Interviewer: The target is a GIY-YIG nuclease family protein from Eubacteriales: MAKKETNAPMTGQDSTGNEKKSRAGTCPSGFYIYIGPNIKKHIQTGTIYRGTRAHALKQAAEAIKAYPLVKTLIVSGDALPEARLKVKAPGNALYANYMKLKLMGKEGK

The starting nanobody, numbered sequentially along its chain, is: QLQLVESGGGLVQAGGSMRLSCAASRNIRGYLTGWHRQAPGKQRELVAKILDDMTLYADSVKGRFTISRDNTKNTVYLQMNSLKVEDTAVYYCAASSVFDDYDYWGQGTQVTVSS

Here is the predicted structure of the unmutated complex.
Amino acid sequence: MAKKETNAPMTGQDSTGNEKKSRAGTCPSGFYIYIGPNIKKHIQTGTIYRGTRAHALKQAAEAIKAYPLVKTLIVSGDALPEARLKVKAPGNALYANYMKLKLMGKEGK
Amino acid sequence: QLQLVESGGGLVQAGGSMRLSCAASRNIRGYLTGWHRQAPGKQRELVAKILDDMTLYADSVKGRFTISRDNTKNTVYLQMNSLKVEDTAVYYCAASSVFDDYDYWGQGTQVTVSS
């Protein structure tokens, strides 16, 4: 997937470097999505970020600074079907992080 | 619909103890449950909440209050020890669905701590 012409090429049109997504955050779907709980004043479930993972994390930077676990629940559109199952499955890391955010996130109202 | 009914409130002397109970009308697995309180003229504030084996307490009650729950009885408890006059308030049981944003509240139970 050449990426959507968002903020940066999503596919590895240029680099394949040292990371799983070394091609500048390339993902075939062209978007990232937050699947964690709503956290008032910070981030809402289902927020979509088009472009690279780096762009998504920058757009969500304030929420991640307040609640670092938010980063773990921003997943690519390609991973979404599997991530939706994992977030509801006890024993999975996504489940654990979701629950921790749910416990903490309403306190900042 | 999830219904919550508090009990156990009343009058207690400062330094005393009291246990509040919150009976839920159905299974509370999958709910973040807890207690809030509202003193006269003040905004409602968090007291304690519990999700699975994780708990969180307001700083003003840490070490004195303990939240627990019994999923087989669908009941959430608040054990209040070393009570102070400033703990006087209406205490509300609350539950929030973990994967949805639905909140449920009880009607409240009065706790009055006399000096």

Designer: All the structures and binding effects discussed here are predicted rather than measured.

Interviewer: The first round pairs D52L in CDR2 with F99D in CDR3. What happens?

Designer: D52L/F99D is predicted to impair binding severely. In the starting design, our reference, binder Phe99 rests against target Lys88, Tyr98 and Met99, while binder Asp52 only grazes target Tyr95 and Met99. The variant cannot be placed reliably, perhaps because a charged aspartate suits that largely hydrophobic patch poorly.

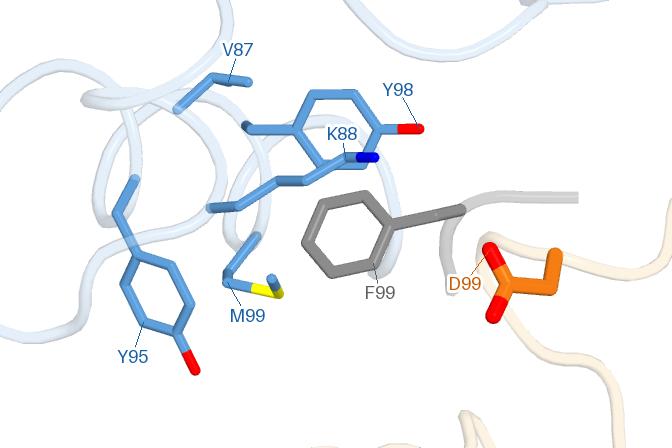
F99D laid onto the reference pose, with the old side chain gray, the new one orange, and target Val87, Lys88, Tyr95, Tyr98 and Met99 blue. Throughout, dashed lines are the polar contacts of just the one model drawn; only those that persist from model to model count as bonds in the text.

Interviewer: What about S96Y/V98Y in CDR3?

Designer: That is expected to hurt. Binder Ser96 just brushes target Lys102, while binder Val98 lies against target Tyr98 and Met99, with a backbone hydrogen bond to the former. Two large rings may crowd the loop, but the variant has no dependable pose to show it.

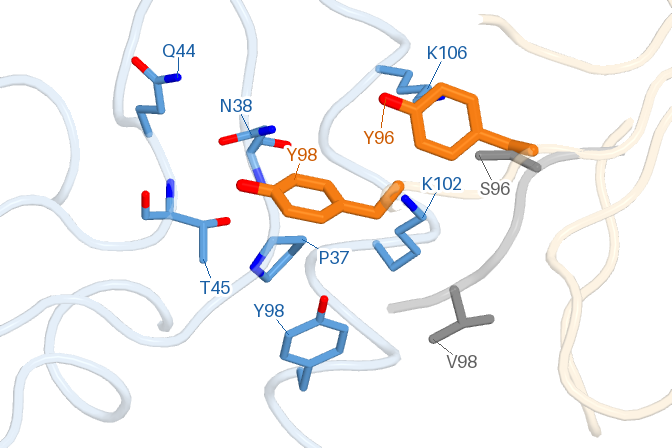
S96Y/V98Y laid onto the reference pose, near target Asn38, Tyr98, Lys102 and Lys106.

Interviewer: And S96E alone?

Designer: It is predicted to improve binding and becomes the reference. Where serine hardly reached the target, glutamate lies against target Lys102 and Lys106 and forms salt bridges with both. Its length and charge probably both contribute.

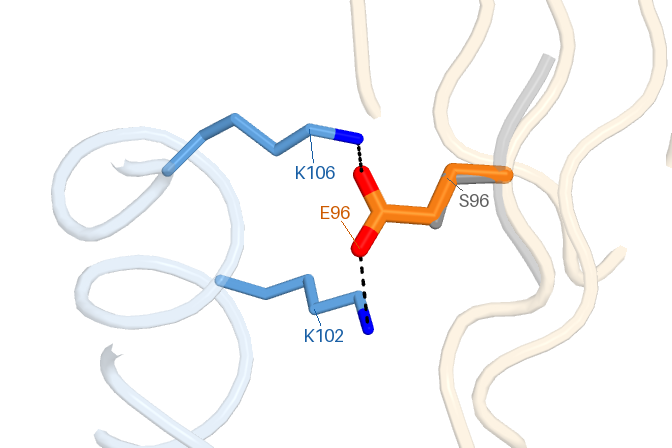
S96E with target Lys102 and Lys106.

Interviewer: How does D52G/F99D fare on that background?

Designer: It is expected to hurt badly. In this reference, binder Asp52 hydrogen-bonds to target Tyr95. The changes remove both that side chain and the Phe99 ring, leaving no trustworthy pose, and this round cannot separate their effects.

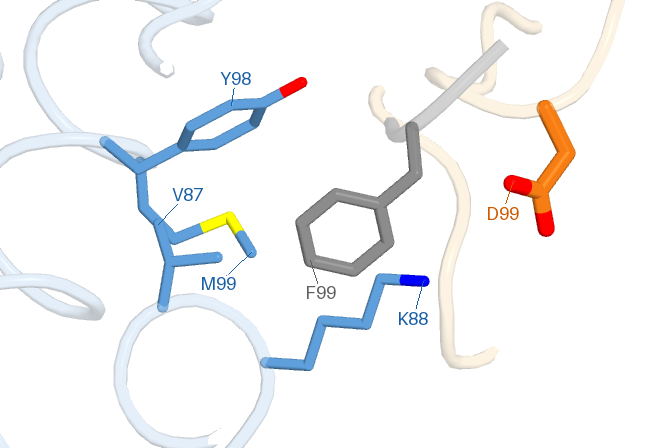
F99D laid onto the reference pose, beside target Val87, Lys88, Tyr98 and Met99.

Interviewer: What does F99L do?

Designer: F99L is predicted to impair binding greatly. Leucine is still hydrophobic, yet the variant has no reliable placement. I infer that the surface formed by target Lys88, Tyr98 and Met99 needs the broad, flat face of phenylalanine.

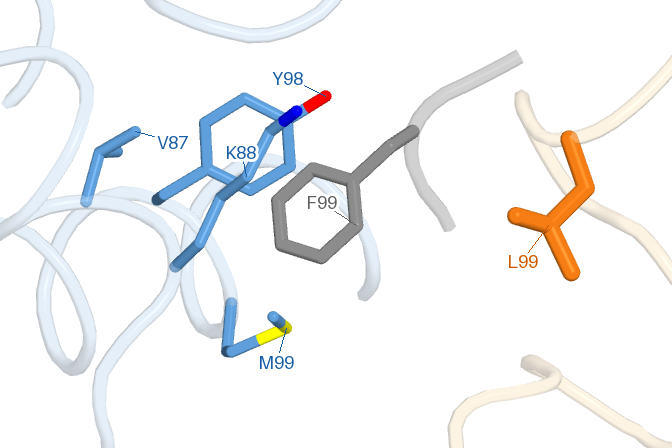
F99L laid onto the reference pose, beside target Val87, Lys88, Tyr98 and Met99.

Interviewer: How about D100G/D103E, both in CDR3?

Designer: The pair is expected to help, and both changes enter the reference. The contacts don't explain why. Binder position 100 only skims target Lys102 either way. Binder Asp103 had a salt bridge to target Lys106, whereas Glu103 sits near the like-charged target Glu107, and binder Glu96 loses its hold on Lys106 too. Glycine may let the loop bend more comfortably, but that is conjecture.

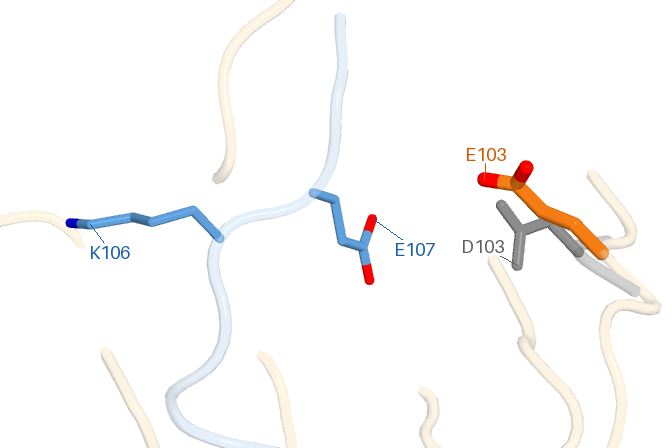
D103E with target Lys106 and Glu107.

Interviewer: What comes of L56W in CDR2?

Designer: This change is predicted to impair binding. Both leucine and tryptophan lean on target Leu103, so the larger ring gains no new partner. It may simply be harder to accommodate.

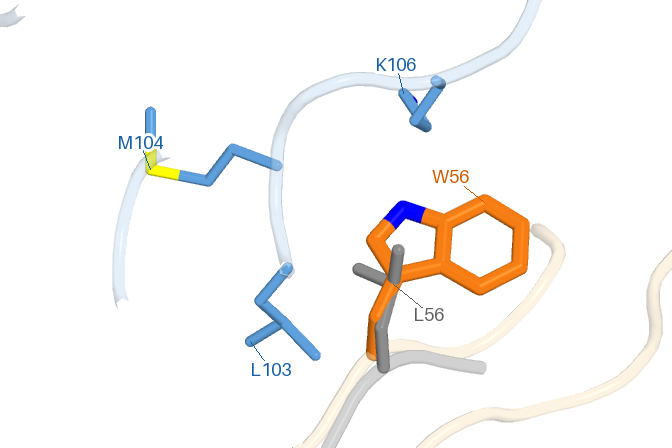
L56W with target Leu103, Met104 and Lys106.

Interviewer: And E96R/S97Y in CDR3?

Designer: Together they are predicted to improve binding, giving a new reference. Binder Glu96 had a salt bridge to target Lys102 but sat near target Glu107. Arg96 reverses that, pairing with Glu107 while still lying along the like-charged Lys102. On the binder, Tyr97 loses the backbone hydrogen bond Ser97 made to that lysine, but Val98 and Gly100 each gain one. Binder Asp52 loses its bond to target Tyr95, and binder Val98 its packing against target Tyr98. The loop seems to settle differently, and neither change can take sole credit.

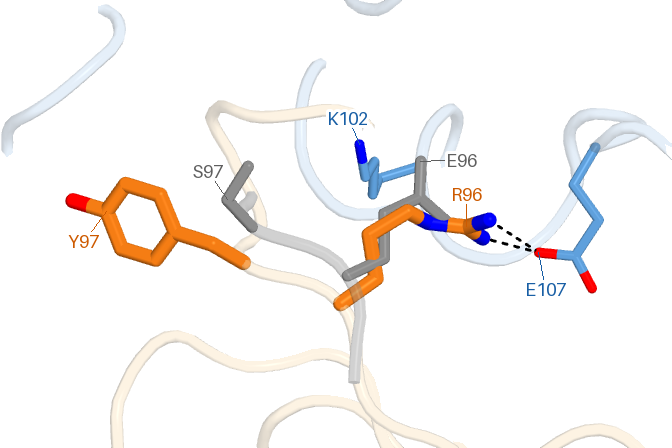
E96R/S97Y with target Lys102 and Glu107.

Interviewer: What about L32A/G100L, spanning CDR1 and CDR3?

Designer: It is expected to hurt considerably. Binder Leu32 presses against target Lys102, which alanine scarcely reaches. Binder Leu100 keeps the backbone bond to that lysine, and binder Leu51 gains contact with target Leu103, but the Arg96 salt bridge to target Glu107 disappears. Poorer support around Lys102 may be part of the cost.

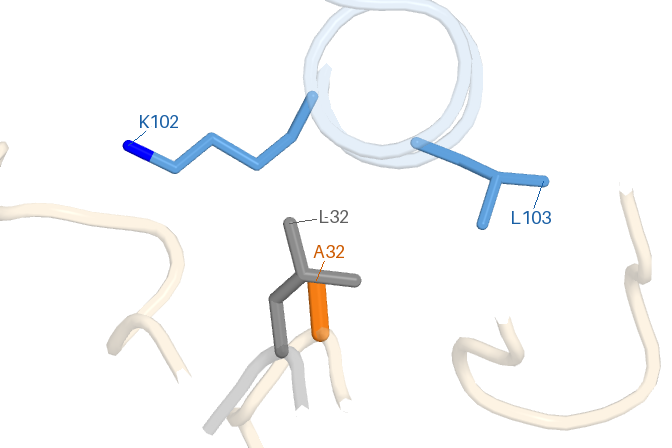
L32A with target Lys102 and Leu103.

Interviewer: What does F99D do by itself?

Designer: Alone, it is predicted to impair binding severely. The ring's contacts with target Lys88, Tyr98 and Met99 give way to no credible pose. This change could therefore account for the earlier pairs containing it, though it doesn't show that changing binder Asp52 is harmless.

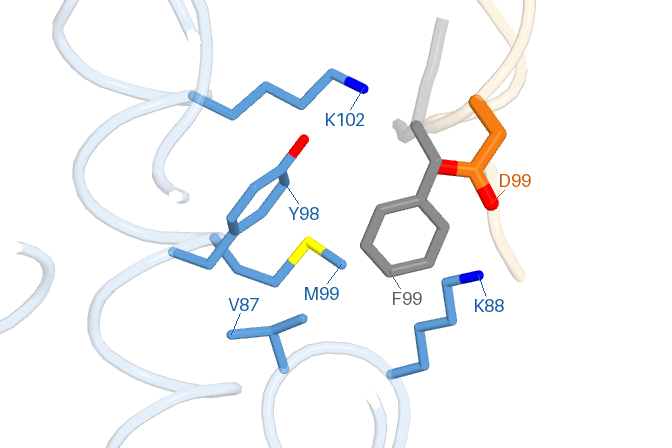
F99D with target Val87, Lys88, Tyr98, Met99 and Lys102.

Interviewer: How does K49F/D101N turn out?

Designer: The combination is expected to hurt a great deal. Binder Lys49, in CDR2, touches target Leu103 and hydrogen-bonds to its backbone. Phenylalanine's ring cannot make that bond and meets target Lys106 instead. In CDR3, Asn101 keeps the hydrogen bond Asp101 made to target Asn38 but loses the close packing. The Arg96 salt bridge also goes, so several losses may add up.

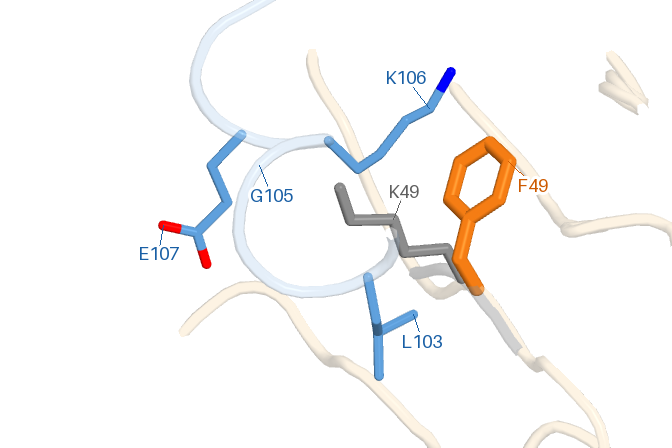
K49F with target Leu103, Gly105, Lys106 and Glu107.

Interviewer: And L32V/V98I?

Designer: That round is predicted to impair binding sharply. Binder Val32 only grazes target Lys102 and Leu103. Binder Ile98 still touches target Met99 and bonds to target Tyr98, but loses its backbone bond to Lys102. Binder Leu51 also slips off that lysine. Loosening around Lys102 apparently outweighs a new contact between binder Phe99 and target Tyr95.

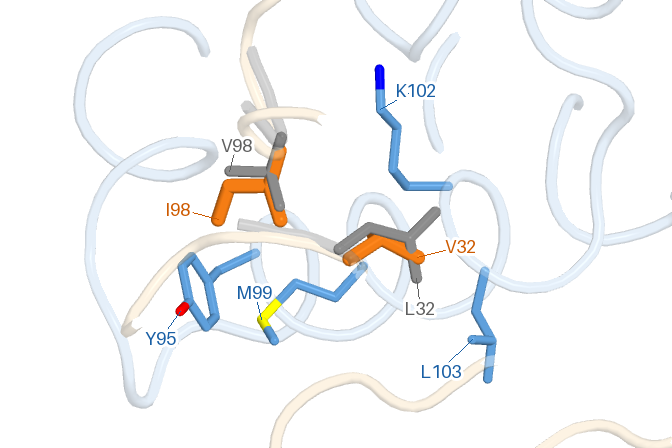
L32V/V98I with target Tyr95, Met99, Lys102 and Leu103.

Interviewer: What happens with L51Y/D52F in CDR2?

Designer: These changes are expected to hurt greatly. Binder Leu51 fits against target Met99 and Lys102, with its neighbor Asp52 at the fringe of the interface. Adjacent aromatic rings may be too bulky there, though without a reliable pose that remains a guess.

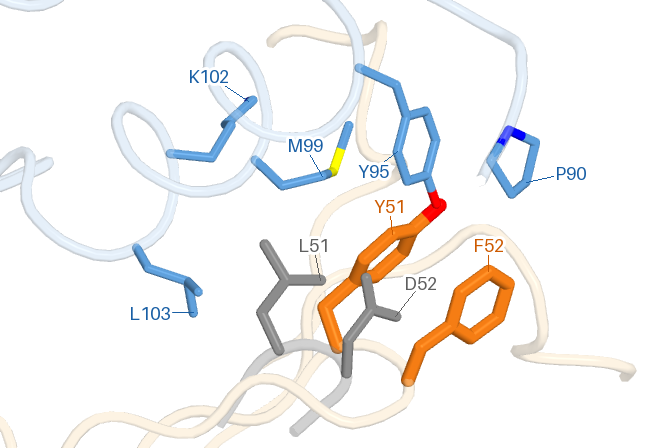
L51Y/D52F with target Pro90, Tyr95, Met99, Lys102 and Leu103.

Interviewer: What about M54L/V98I?

Designer: It is predicted to impair binding by a wide margin. Binder Met54, in CDR2, spans target Met99, Lys100 and Leu103, and leucine loses Met99. Binder Ile98 keeps valine's contacts this time, so the visible difference hardly explains the size of the effect.

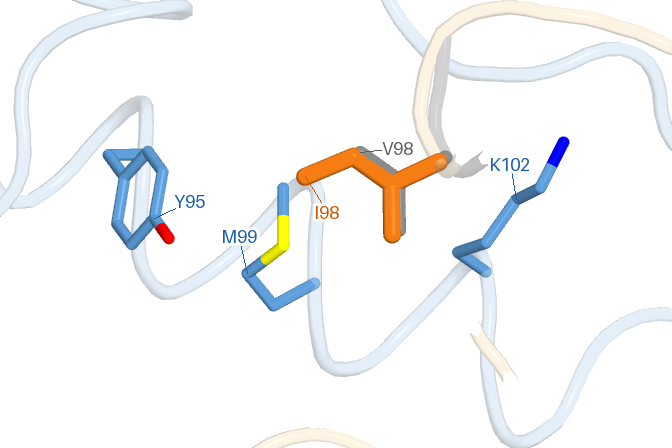
V98I with target Tyr95, Met99 and Lys102.

Interviewer: How does L51F/F99H compare with the reference?

Designer: It is expected to hurt severely, and no convincing pose emerges. Binder Phe51 adds bulk where leucine met target Met99 and Lys102, while binder His99 offers a smaller, more polar ring to the patch around target Tyr98. Either could be responsible.

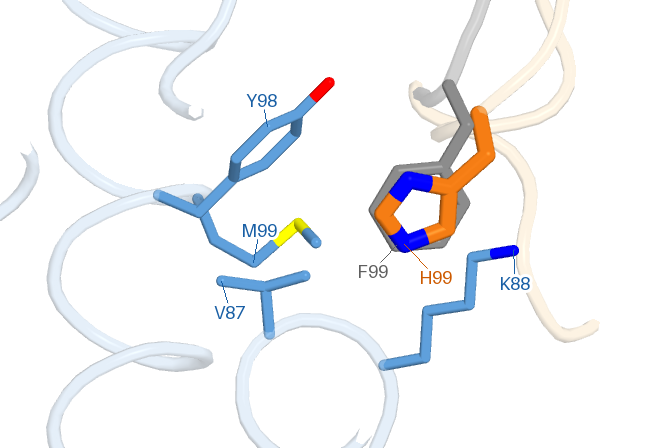
F99H with target Val87, Lys88, Tyr98 and Met99.

Interviewer: And L56H/D101T?

Designer: This pair is predicted to impair binding heavily. Binder Leu56 covered target Leu103, and binder Asp101 bonded to target Asn38, but neither replacement holds a steady contact. Backbone bonds from binder Val98 to target Tyr98 and from binder Gly100 to target Lys102 also vanish, suggesting that the disturbance spreads along CDR3.

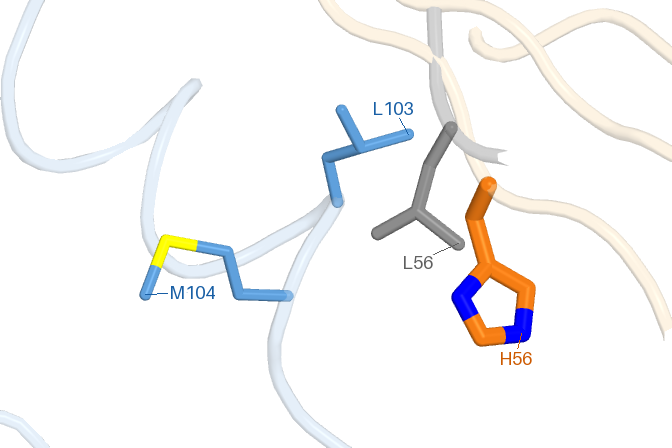
L56H with target Leu103 and Met104.

Interviewer: What is the outcome for L51D/L56V?

Designer: Replacing both leucines is expected to hurt badly. Between them they covered target Met99, Lys102 and Leu103, and the variant cannot be positioned with confidence. Aspartate probably suits that hydrocarbon surface poorly despite the nearby lysine charge, and valine has less reach.

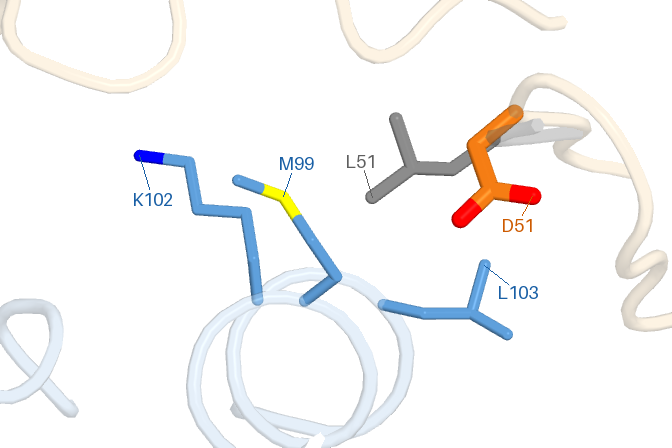
L51D laid onto the reference pose, beside target Met99, Lys102 and Leu103.

Interviewer: How about R96E/V98I?

Designer: It is predicted to impair binding. Binder Glu96 trades arginine's salt bridge with target Glu107 for bridges to target Lys102 and Lys106, while binder Ile98 loses the backbone bond to Lys102. Glutamate was favored over serine earlier, so the cost may come from isoleucine, from losing arginine, or both.

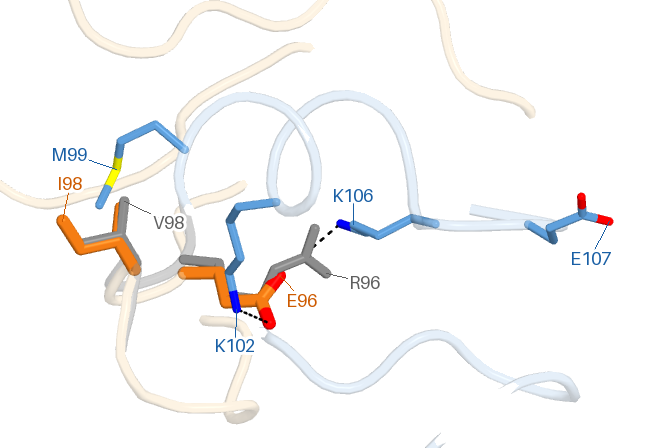
R96E/V98I with target Met99, Lys102, Lys106 and Glu107.

Interviewer: And M54L on its own?

Designer: That change is expected to hurt. Leucine again keeps target Lys100 and Leu103 but misses target Met99, suggesting that methionine's flexible length matters. The penalty is smaller than for M54L/V98I, which implies that V98I adds a cost in that pair.

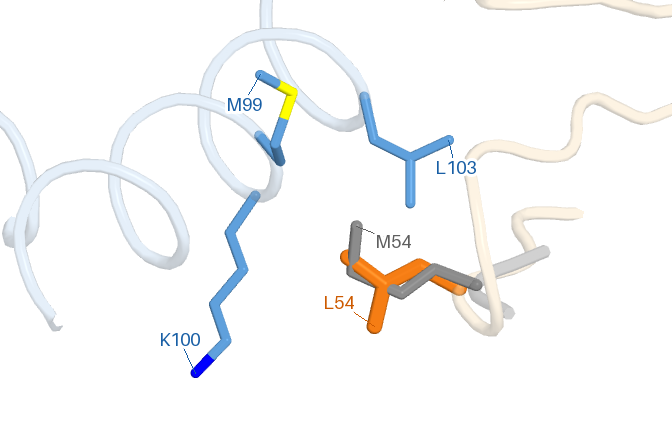
M54L with target Met99, Lys100 and Leu103.

Interviewer: Which design ranks best overall?

Designer: The reference established by E96R/S97Y. It differs from the start by S96R/S97Y/D100G/D103E and is predicted to bind far better, with a confidently modelled interface. Its sequence is: QLQLVESGGGLVQAGGSMRLSCAASRNIRGYLTGWHRQAPGKQRELVAKILDDMTLYADSVKGRFTISRDNTKNTVYLQMNSLKVEDTAVYYCAARYVFGDYEYWGQGTQVTVSS

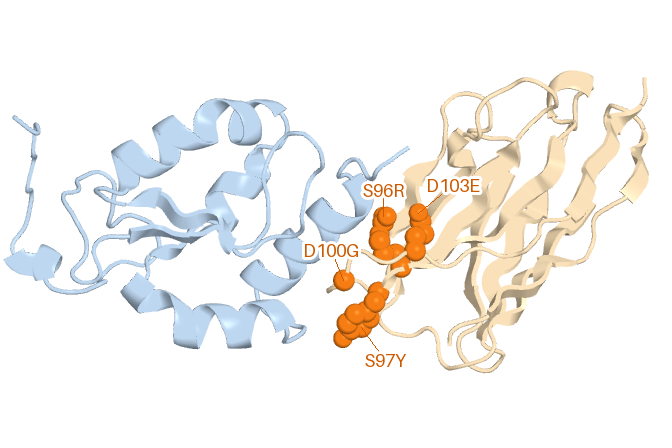
The whole final complex, with the target pale blue, the binder pale orange and the side chains that differ from the start as orange spheres.

Interviewer: What does this target want from a binder?

Designer: The predictions favor closely fitted hydrophobic side chains over the target's helical surface at Tyr98, Met99, Lys102 and Leu103. On the binder, the clearest case is phenylalanine at 99, followed by methionine at 54 and leucine at 56. Paired changes also support, less directly, leucines at 32 and 51 and valine at 98.

Around that core, they favor hydrogen bonds from binder Lys49 to the target Leu103 backbone, from binder Asp101 to target Asn38, and from the CDR3 backbone to target Tyr98 and Lys102. Binder position 96 does well with a long, charged side chain that can form a salt bridge, best of all as arginine alongside Tyr97. Binder Gly100 and Glu103 are supported only as a pair.

The predictions argue against replacing the Phe99 ring, shortening the contacting leucines or making them polar, and adding aromatic bulk in CDR2. Even conservative swaps in this core, such as M54L, are expected to hurt.